# Nanobody variants against a DUF86 domain-containing protein

Target, a DUF86 domain-containing protein from Candidatus Uhrbacteria: MENDELYRAHIIEAIERIERFTVGMDYEHFRDDDKTIAAVVRQFEIIGEAVKSLSIEFTRRYPSIPWQSIAGMRDKLIHQYFGVDVREVWHSATVDIPKLKKTLTGE

Starting nanobody binder, numbered sequentially along its chain: QVQLVETGGGLVQPGGSLKLSCAASGSISSFLAMGWYRQAPGKQRELVATMSYLGMTDSEDSVKGRFTISRDNAKNTVYLQMNSLKPEDTAVYYCNARRSDDGREDYWGQGTQVTVSS

Structure prediction before any mutation:
Amino acid sequence: MENDELYRAHIIEAIERIERFTVGMDYEHFRDDDKTIAAVVRQFEIIGEAVKSLSIEFTRRYPSIPWQSIAGMRDKLIHQYFGVDVREVWHSATVDIPKLKKTLTGE
Amino acid sequence: QVQLVETGGGLVQPGGSLKLSCAASGSISSFLAMGWYRQAPGKQRELVATMSYLGMTDSEDSVKGRFTISRDNAKNTVYLQMNSLKPEDTAVYYCNARRSDDGREDYWGQGTQVTVSS
């Protein structure tokens, strides 16, 4: 659909913000940086909302991507109350999201 | 402690298929990633495929299109579907699970032999 390209661009922009927010960090420093954690989680929220808006035609072109998990990633990370799992936030920001970007950009 | 048990290895002819299973003794919800490695005789252990806790998958270039990693969360099990097998795929296949990204909480299975020959 024509709007799929808009949402794809929003996803890529959010990923690029995560990259900038985490550049030069390791997990030990990230774990203690509440501002950066909050900023990254906000970008996951944006990504999840954009993924929900993608057409089924678009998502079927990339069957290896866990679209439903990505759409719900905010709820997975935040609704684990008393224990937002910063390990999971870090892993998604540094491992999962780069793979998603590579798939969406062809790189 | 977590135990990982691989099953499904064996002898298969070139072009054949096998499905490996890795059952975890506890909940896999605490792992950041699970995956498969292999080690051929005289070679270093190499990554074959991974799946993150989010379900994002990746595989090594030499097996892309032939091997597929998948997961059954209810059974605490990760699978490796191996198609179009080649003699070069002959190796011991190990299941791996990681609870941290700093390498301190890696768990390994005992391995299952896959032999591809006529």

All structures and binding outcomes here are computed, and none has been measured.

## 1. G55E/D101N

The G55E/D101N variant is predicted to lose much of its affinity and has no reliable pose. In the starting binder, Gly55 (CDR2) grazes target Pro66, while Asp101 (CDR3) packs against and hydrogen-bonds to target His91. Either edit could be responsible.

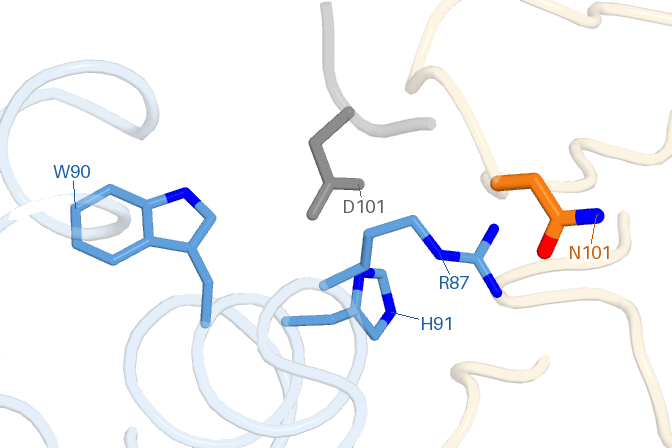
D101N near target Arg87, Trp90 and His91, with the old side chain gray, the new one orange and target residues blue. Here and below, any dashes link polar atoms that lie close in one sampled model; a bond that most other predictions lack is treated as absent in the text.

## 2. S30G/R104Q

S30G/R104Q produces much looser predicted binding than the starting design, with no dependable pose. Binder Ser30 (CDR1) only brushes target Arg87, whereas Arg104 (CDR3) forms a salt bridge with target Glu28. Neutral glutamine cannot keep that charge pairing, though glycine's flexibility may also contribute.

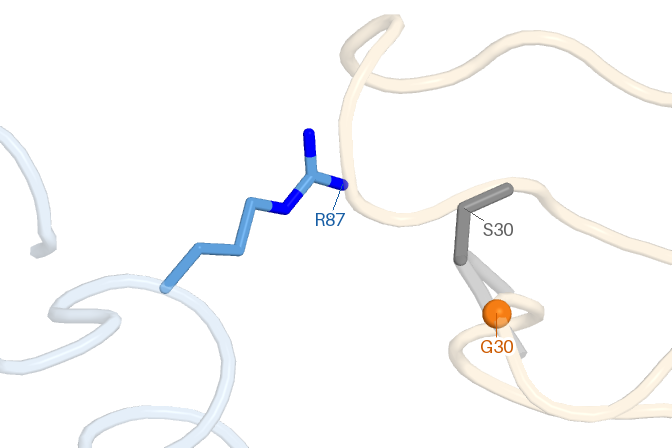
S30G beside target Arg87.

## 3. D101N

Introducing D101N alone sharply decreases predicted affinity and leaves the pose uncertain. Asparagine keeps aspartate's size but drops its charge, which may disturb the hydrogen bond to target His91 in this design.

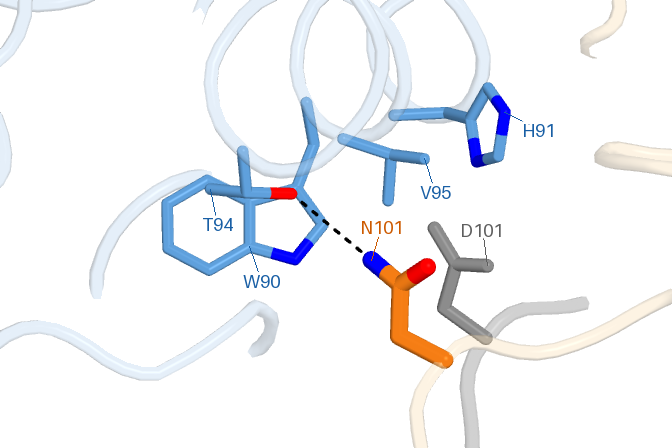
D101N near target Trp90, His91, Thr94 and Val95.

## 4. Y53F/D58R

The Y53F/D58R variant is expected to bind far worse and cannot be placed reliably. Binder Tyr53 (CDR2) packs against target Lys76, Glu88 and His91 and hydrogen-bonds to Ser92 and the Glu88 backbone. Phenylalanine lacks a side-chain donor, and arginine at CDR2 position 58 puts a like charge beside target Lys99, so both edits are plausible causes.

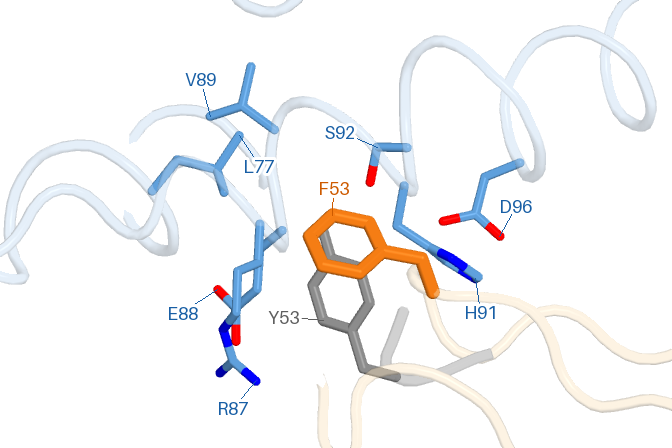
Y53F near target Glu88, His91 and Ser92.

## 5. R104N

The R104N variant is predicted to lose substantial affinity, and no clear pose emerges. Asparagine is short and neutral, so the salt bridge to target Glu28 appears important to the starting design.

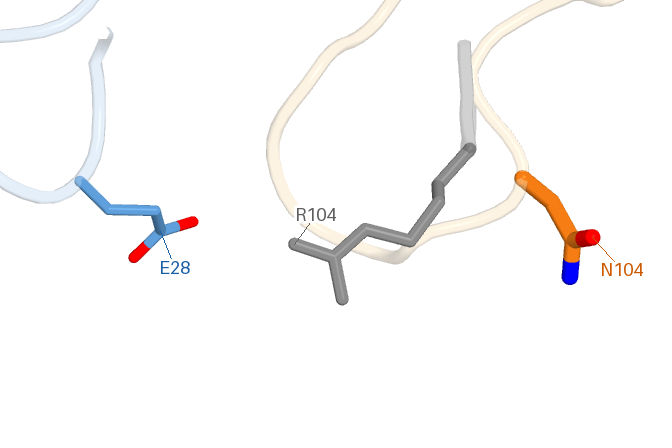
R104N near target Glu28.

## 6. S30R/Y53W

S30R/Y53W produces tighter predicted binding and becomes the best design so far. Where serine hardly reached the target, binder Arg30 forms a salt bridge with Glu88 and a backbone hydrogen bond to Arg87. Binder Trp53, a larger ring that retains a donor, keeps the bonds to target Ser92 and Glu88 and trades packing on His91 for Leu77. Either edit may outweigh the new proximity of binder Arg99 to like-charged target Arg87.

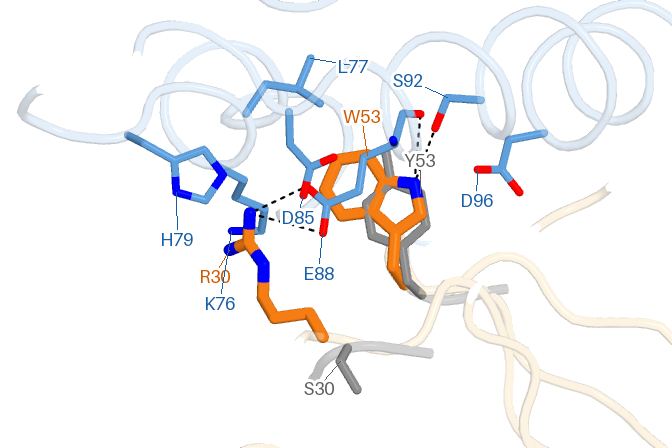
S30R/Y53W near target Lys76, Leu77, Glu88 and Ser92.

## 7. L54I/G55E

Introducing L54I/G55E increases predicted affinity, and both edits are carried forward. In CDR2, Ile54 keeps leucine's packing on target Met73 and Asp96 but gives up contacts with Ser69 and Ile70. Binder Glu55 now hydrogen-bonds to target Ser69 and packs on the loop residue Pro66, which glycine only grazed. This may compensate, but the edits' contributions cannot be separated.

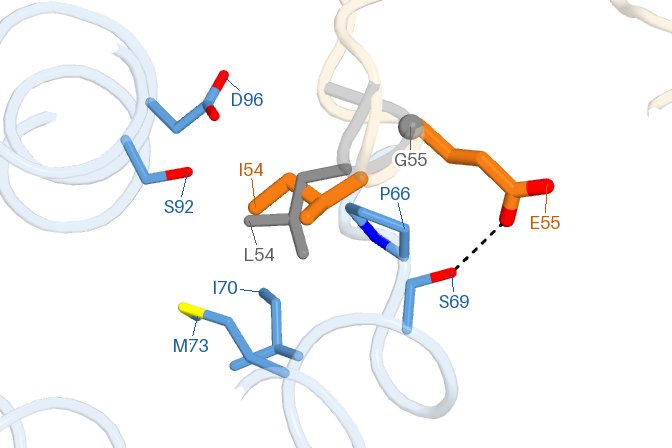
L54I/G55E near target Pro66, Ser69, Met73 and Asp96.

## 8. E55L/D58N

The E55L/D58N variant is expected to bind worse than the best design so far. Binder Leu55 packs on target Pro66 and Ser69 but cannot replace glutamate's hydrogen bond, and neutral Asn58 scarcely meets target Lys99. Binder Arg30 also loses its salt bridge and hydrogen bonds, so the cost may be spread across the interface.

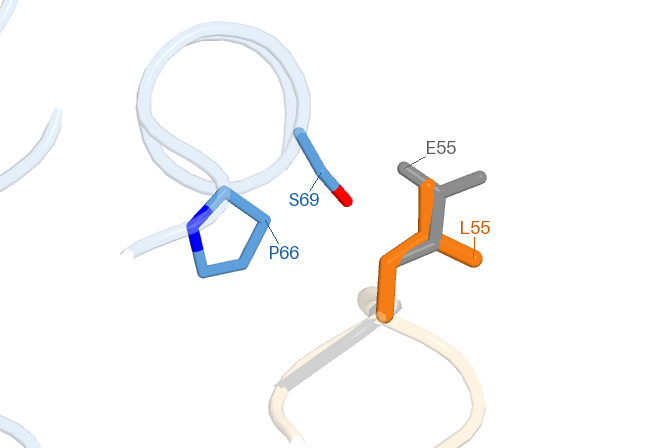
E55L beside target Pro66 and Ser69.

## 9. I54K/M56I

The I54K/M56I variant is predicted to suffer a large loss of affinity and lacks a credible pose. Lysine brings a charge to where binder Ile54 meets nonpolar target Met73. Branched isoleucine may also fit poorly where flexible Met56 (CDR2) lies against target Pro66, Asp96, Lys99 and Leu100.

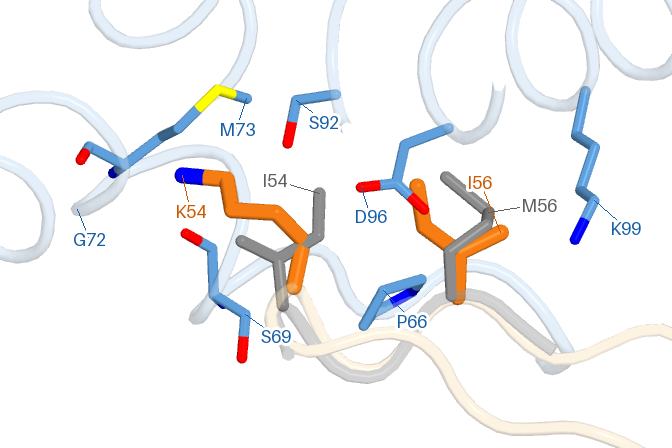
I54K/M56I near target Pro66, Met73, Asp96 and Lys99.

## 10. M56T/R99A

M56T/R99A produces much looser predicted binding, with the pose unresolved. Threonine probably cannot span methionine's packing site. Binder Arg99 (CDR3) bonds to target Arg87 through its backbone, which alanine retains, so any effect of that edit may be indirect.

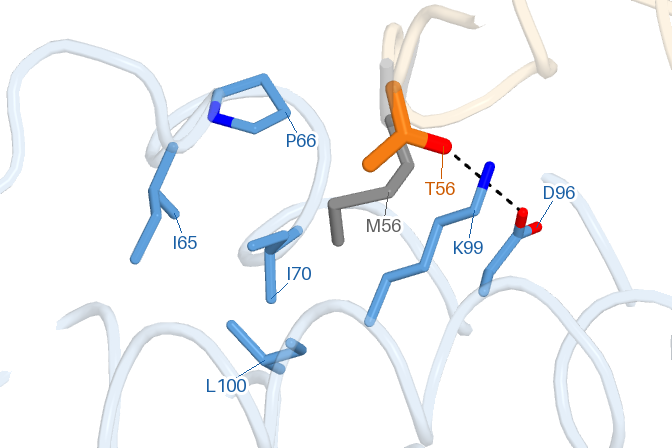
M56T near target Pro66, Asp96, Lys99 and Leu100.

## 11. D101N

Introducing D101N into the best design so far increases predicted affinity, and the edit is kept. Binder Asn101 leaves target His91, packs against Tyr27 and Trp90, and hydrogen-bonds to the Arg87 backbone. A neutral amide can donate such a bond and suits aromatic neighbors. The same edit was strongly unfavorable in the starting design, so its benefit evidently depends on the intervening changes.

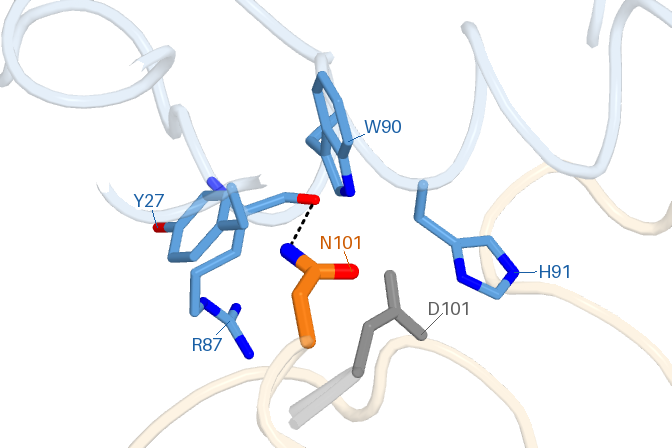
D101N near target Tyr27, Arg87, Trp90 and His91.

## 12. L32V

The L32V variant is expected to bind worse than the best design so far. At this CDR1 position, valine touches the same target residues as leucine: Arg87, Glu88 and His91. However, binder Arg30 and Arg99 lose their backbone bonds to target Arg87, although Arg30 gains contacts with target His79 and Asp85. The shorter side chain may seat the loops differently.

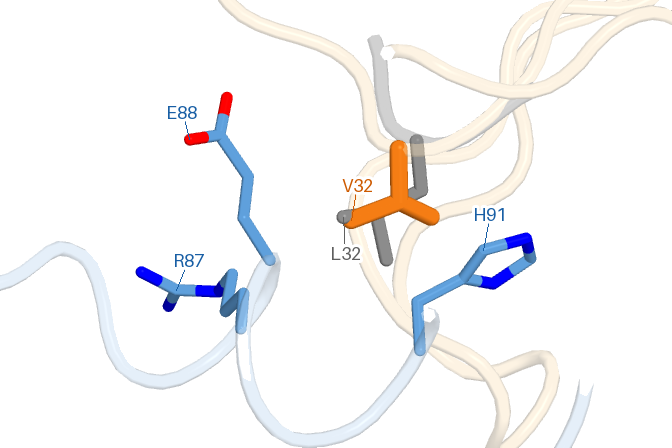
L32V beside target Arg87, Glu88 and His91.

## 13. L32M/E55D

The L32M/E55D variant is predicted to lose much affinity, and its pose shifts. Binder Met32 makes no lasting contact, and Arg30 loses its links to target Arg87 and Glu88. Binder Asp55 still reaches target Pro66 and bonds to Ser69. This points toward position 32, though the shorter acid could also drive the shift.

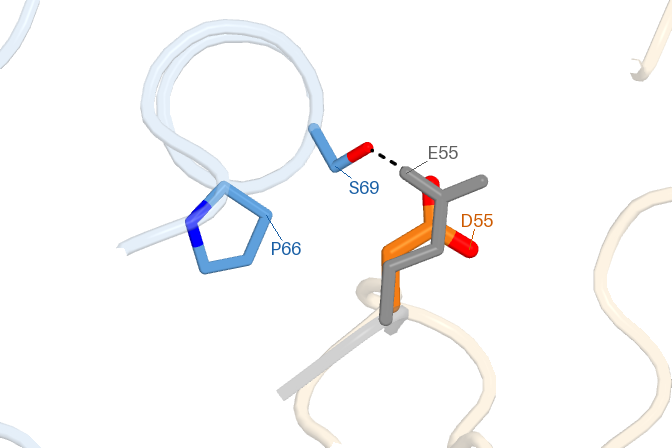
E55D beside target Pro66 and Ser69.

## 14. N101K

N101K produces far looser predicted binding than the best design so far. Lysine abandons asparagine's contacts with target Tyr27, Trp90 and Arg87 and only skims Asp85. Binder Arg30 and Arg99 also lose their backbone bonds to target Arg87. A long, positive side chain seems poorly suited to this site.

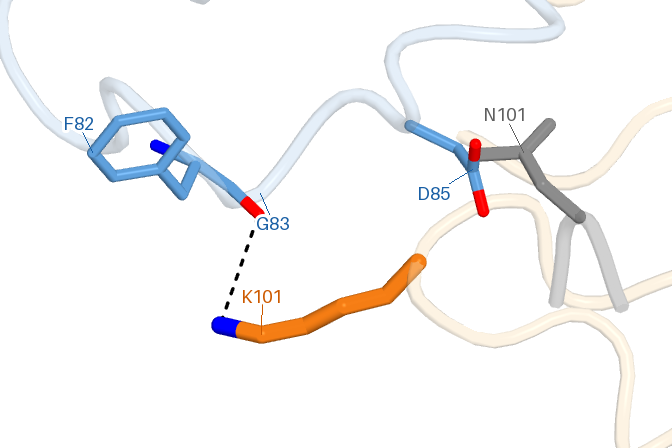
N101K near target Phe82, Gly83 and Asp85.

## 15. E55P/R99K

Introducing E55P/R99K greatly decreases predicted affinity and yields no trustworthy pose. Proline cannot reproduce glutamate's hydrogen bond to target Ser69 and may distort CDR2. Lysine preserves the charge at binder position 99, but its effect is not isolated.

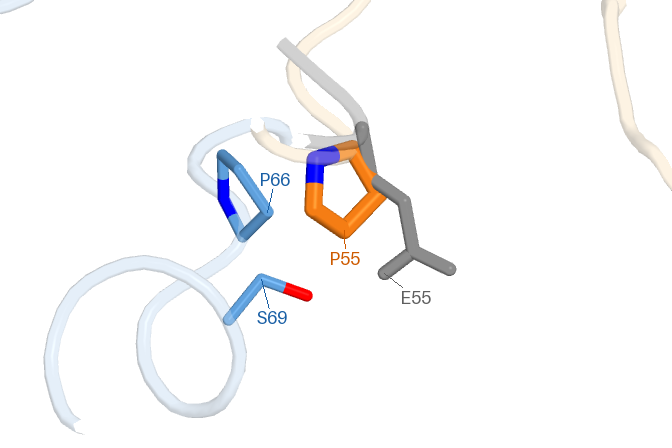
E55P near target Pro66 and Ser69.

## 16. L32T/M56R

The L32T/M56R variant is expected to bind far worse, without a well-defined pose. Both edits put polar groups at packing sites. Threonine offers less nonpolar surface to target Arg87, Glu88 and His91, while arginine brings positive charge toward target Lys99 and Leu100.

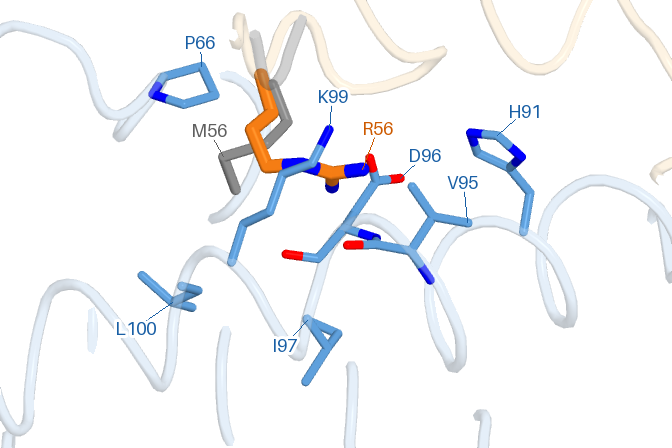
M56R near target Pro66, Asp96, Lys99 and Leu100.

## 17. S29N/T57D

The S29N/T57D variant is predicted to lose substantial affinity. Before and after editing, binder position 29 (CDR1) only brushes target Arg87, and position 57 (CDR2) only brushes target Ser64 and Lys99. The small contact changes elsewhere do not explain so large a loss.

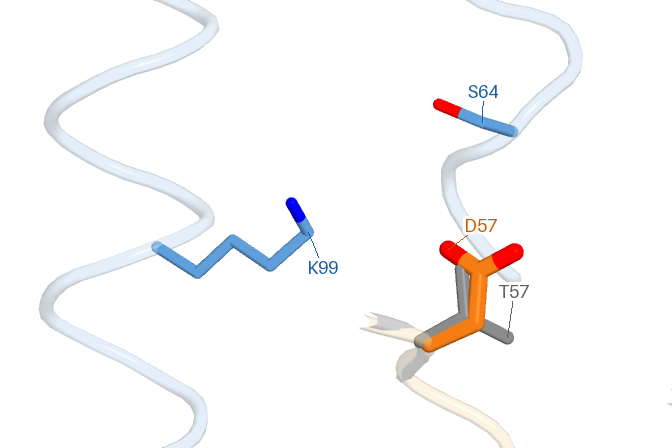
T57D near target Ser64 and Lys99.

## 18. M56W/D58Y

M56W/D58Y produces much looser predicted binding. Binder Trp56 adds packing on target Ile65 and Ile70 but loses Asp96, and its bulk may be why neighboring Glu55 leaves target Pro66. Binder Tyr58 forfeits the salt bridge that Asp58 makes with target Lys99 in the best design so far. Either edit could account for the decline.

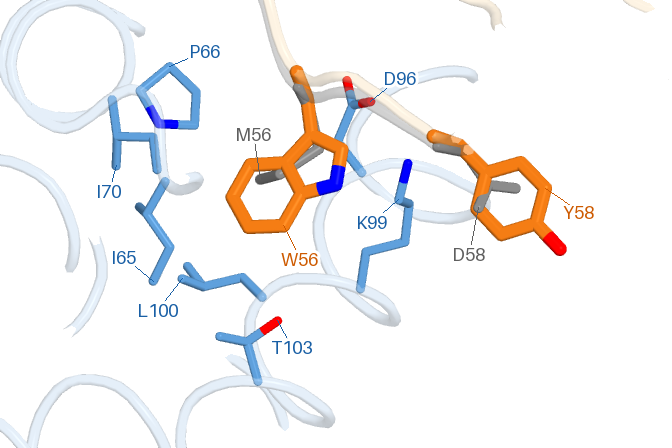
M56W/D58Y near target Ile65, Pro66, Ile70 and Lys99.

## 19. L32Q

Introducing L32Q sharply decreases predicted affinity and shifts the pose. Glutamine leaves target Arg87 and His91 and hydrogen-bonds to the backbones of Gly83 and Asp85, while binder Arg30 loses its links to target Arg87 and Glu88. Leucine's size and nonpolar shape seem to hold CDR1 in place.

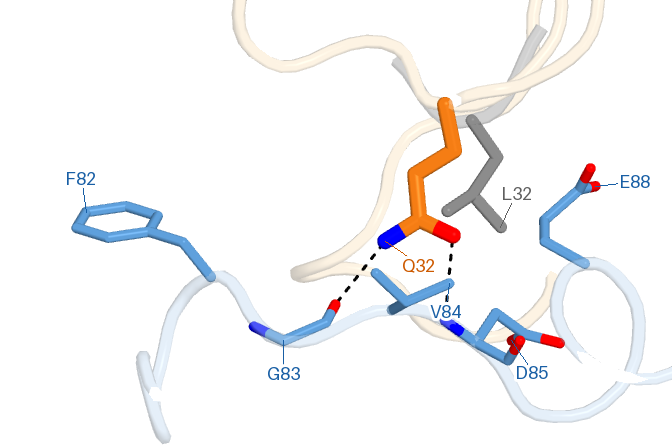
L32Q near target Gly83, Val84, Asp85 and Glu88.

## What the predictions favor

The best design overall is variant 11, which carries S30R/Y53W/L54I/G55E/D101N. It has a confidently modelled interface and is predicted to bind far better than the starting design.

Final sequence: QVQLVETGGGLVQPGGSLKLSCAASGSISRFLAMGWYRQAPGKQRELVATMSWIEMTDSEDSVKGRFTISRDNAKNTVYLQMNSLKPEDTAVYYCNARRSNDGREDYWGQGTQVTVSS

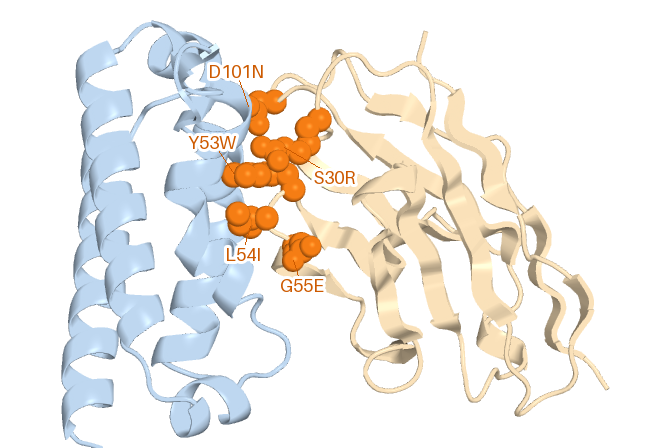
The final complex, with the target pale blue, the binder pale orange and side chains that differ from the start as orange spheres.

On the target helix bearing Arg87, Glu88 and His91, the predictions favor leucine at binder position 32, an arginine at 30 paired with Glu88, and a large aromatic with a hydrogen-bond donor at 53. With the other retained edits present, they favor a small neutral amide at 101, against target Tyr27 and Trp90.

Elsewhere in CDR2, they favor a branched nonpolar residue at 54 against target Met73, glutamate at 55 bonding to Ser69, flexible methionine at 56 between Pro66 and Leu100, and aspartate at 58 opposite Lys99. Binder Ser52, which bonds to target Asp96, is untested, and most of these preferences rest on paired edits.

The changes to avoid are shorter or polar residues at binder position 32, lysine at 101, and probably any replacement of Met56 or Arg99 or loss of the acid at 58. Removing Arg104 is costly in the starting design, although its salt bridge is not among the final contacts. New contacts do not ensure better predicted binding, particularly when the backbone bonds to target Arg87 are lost.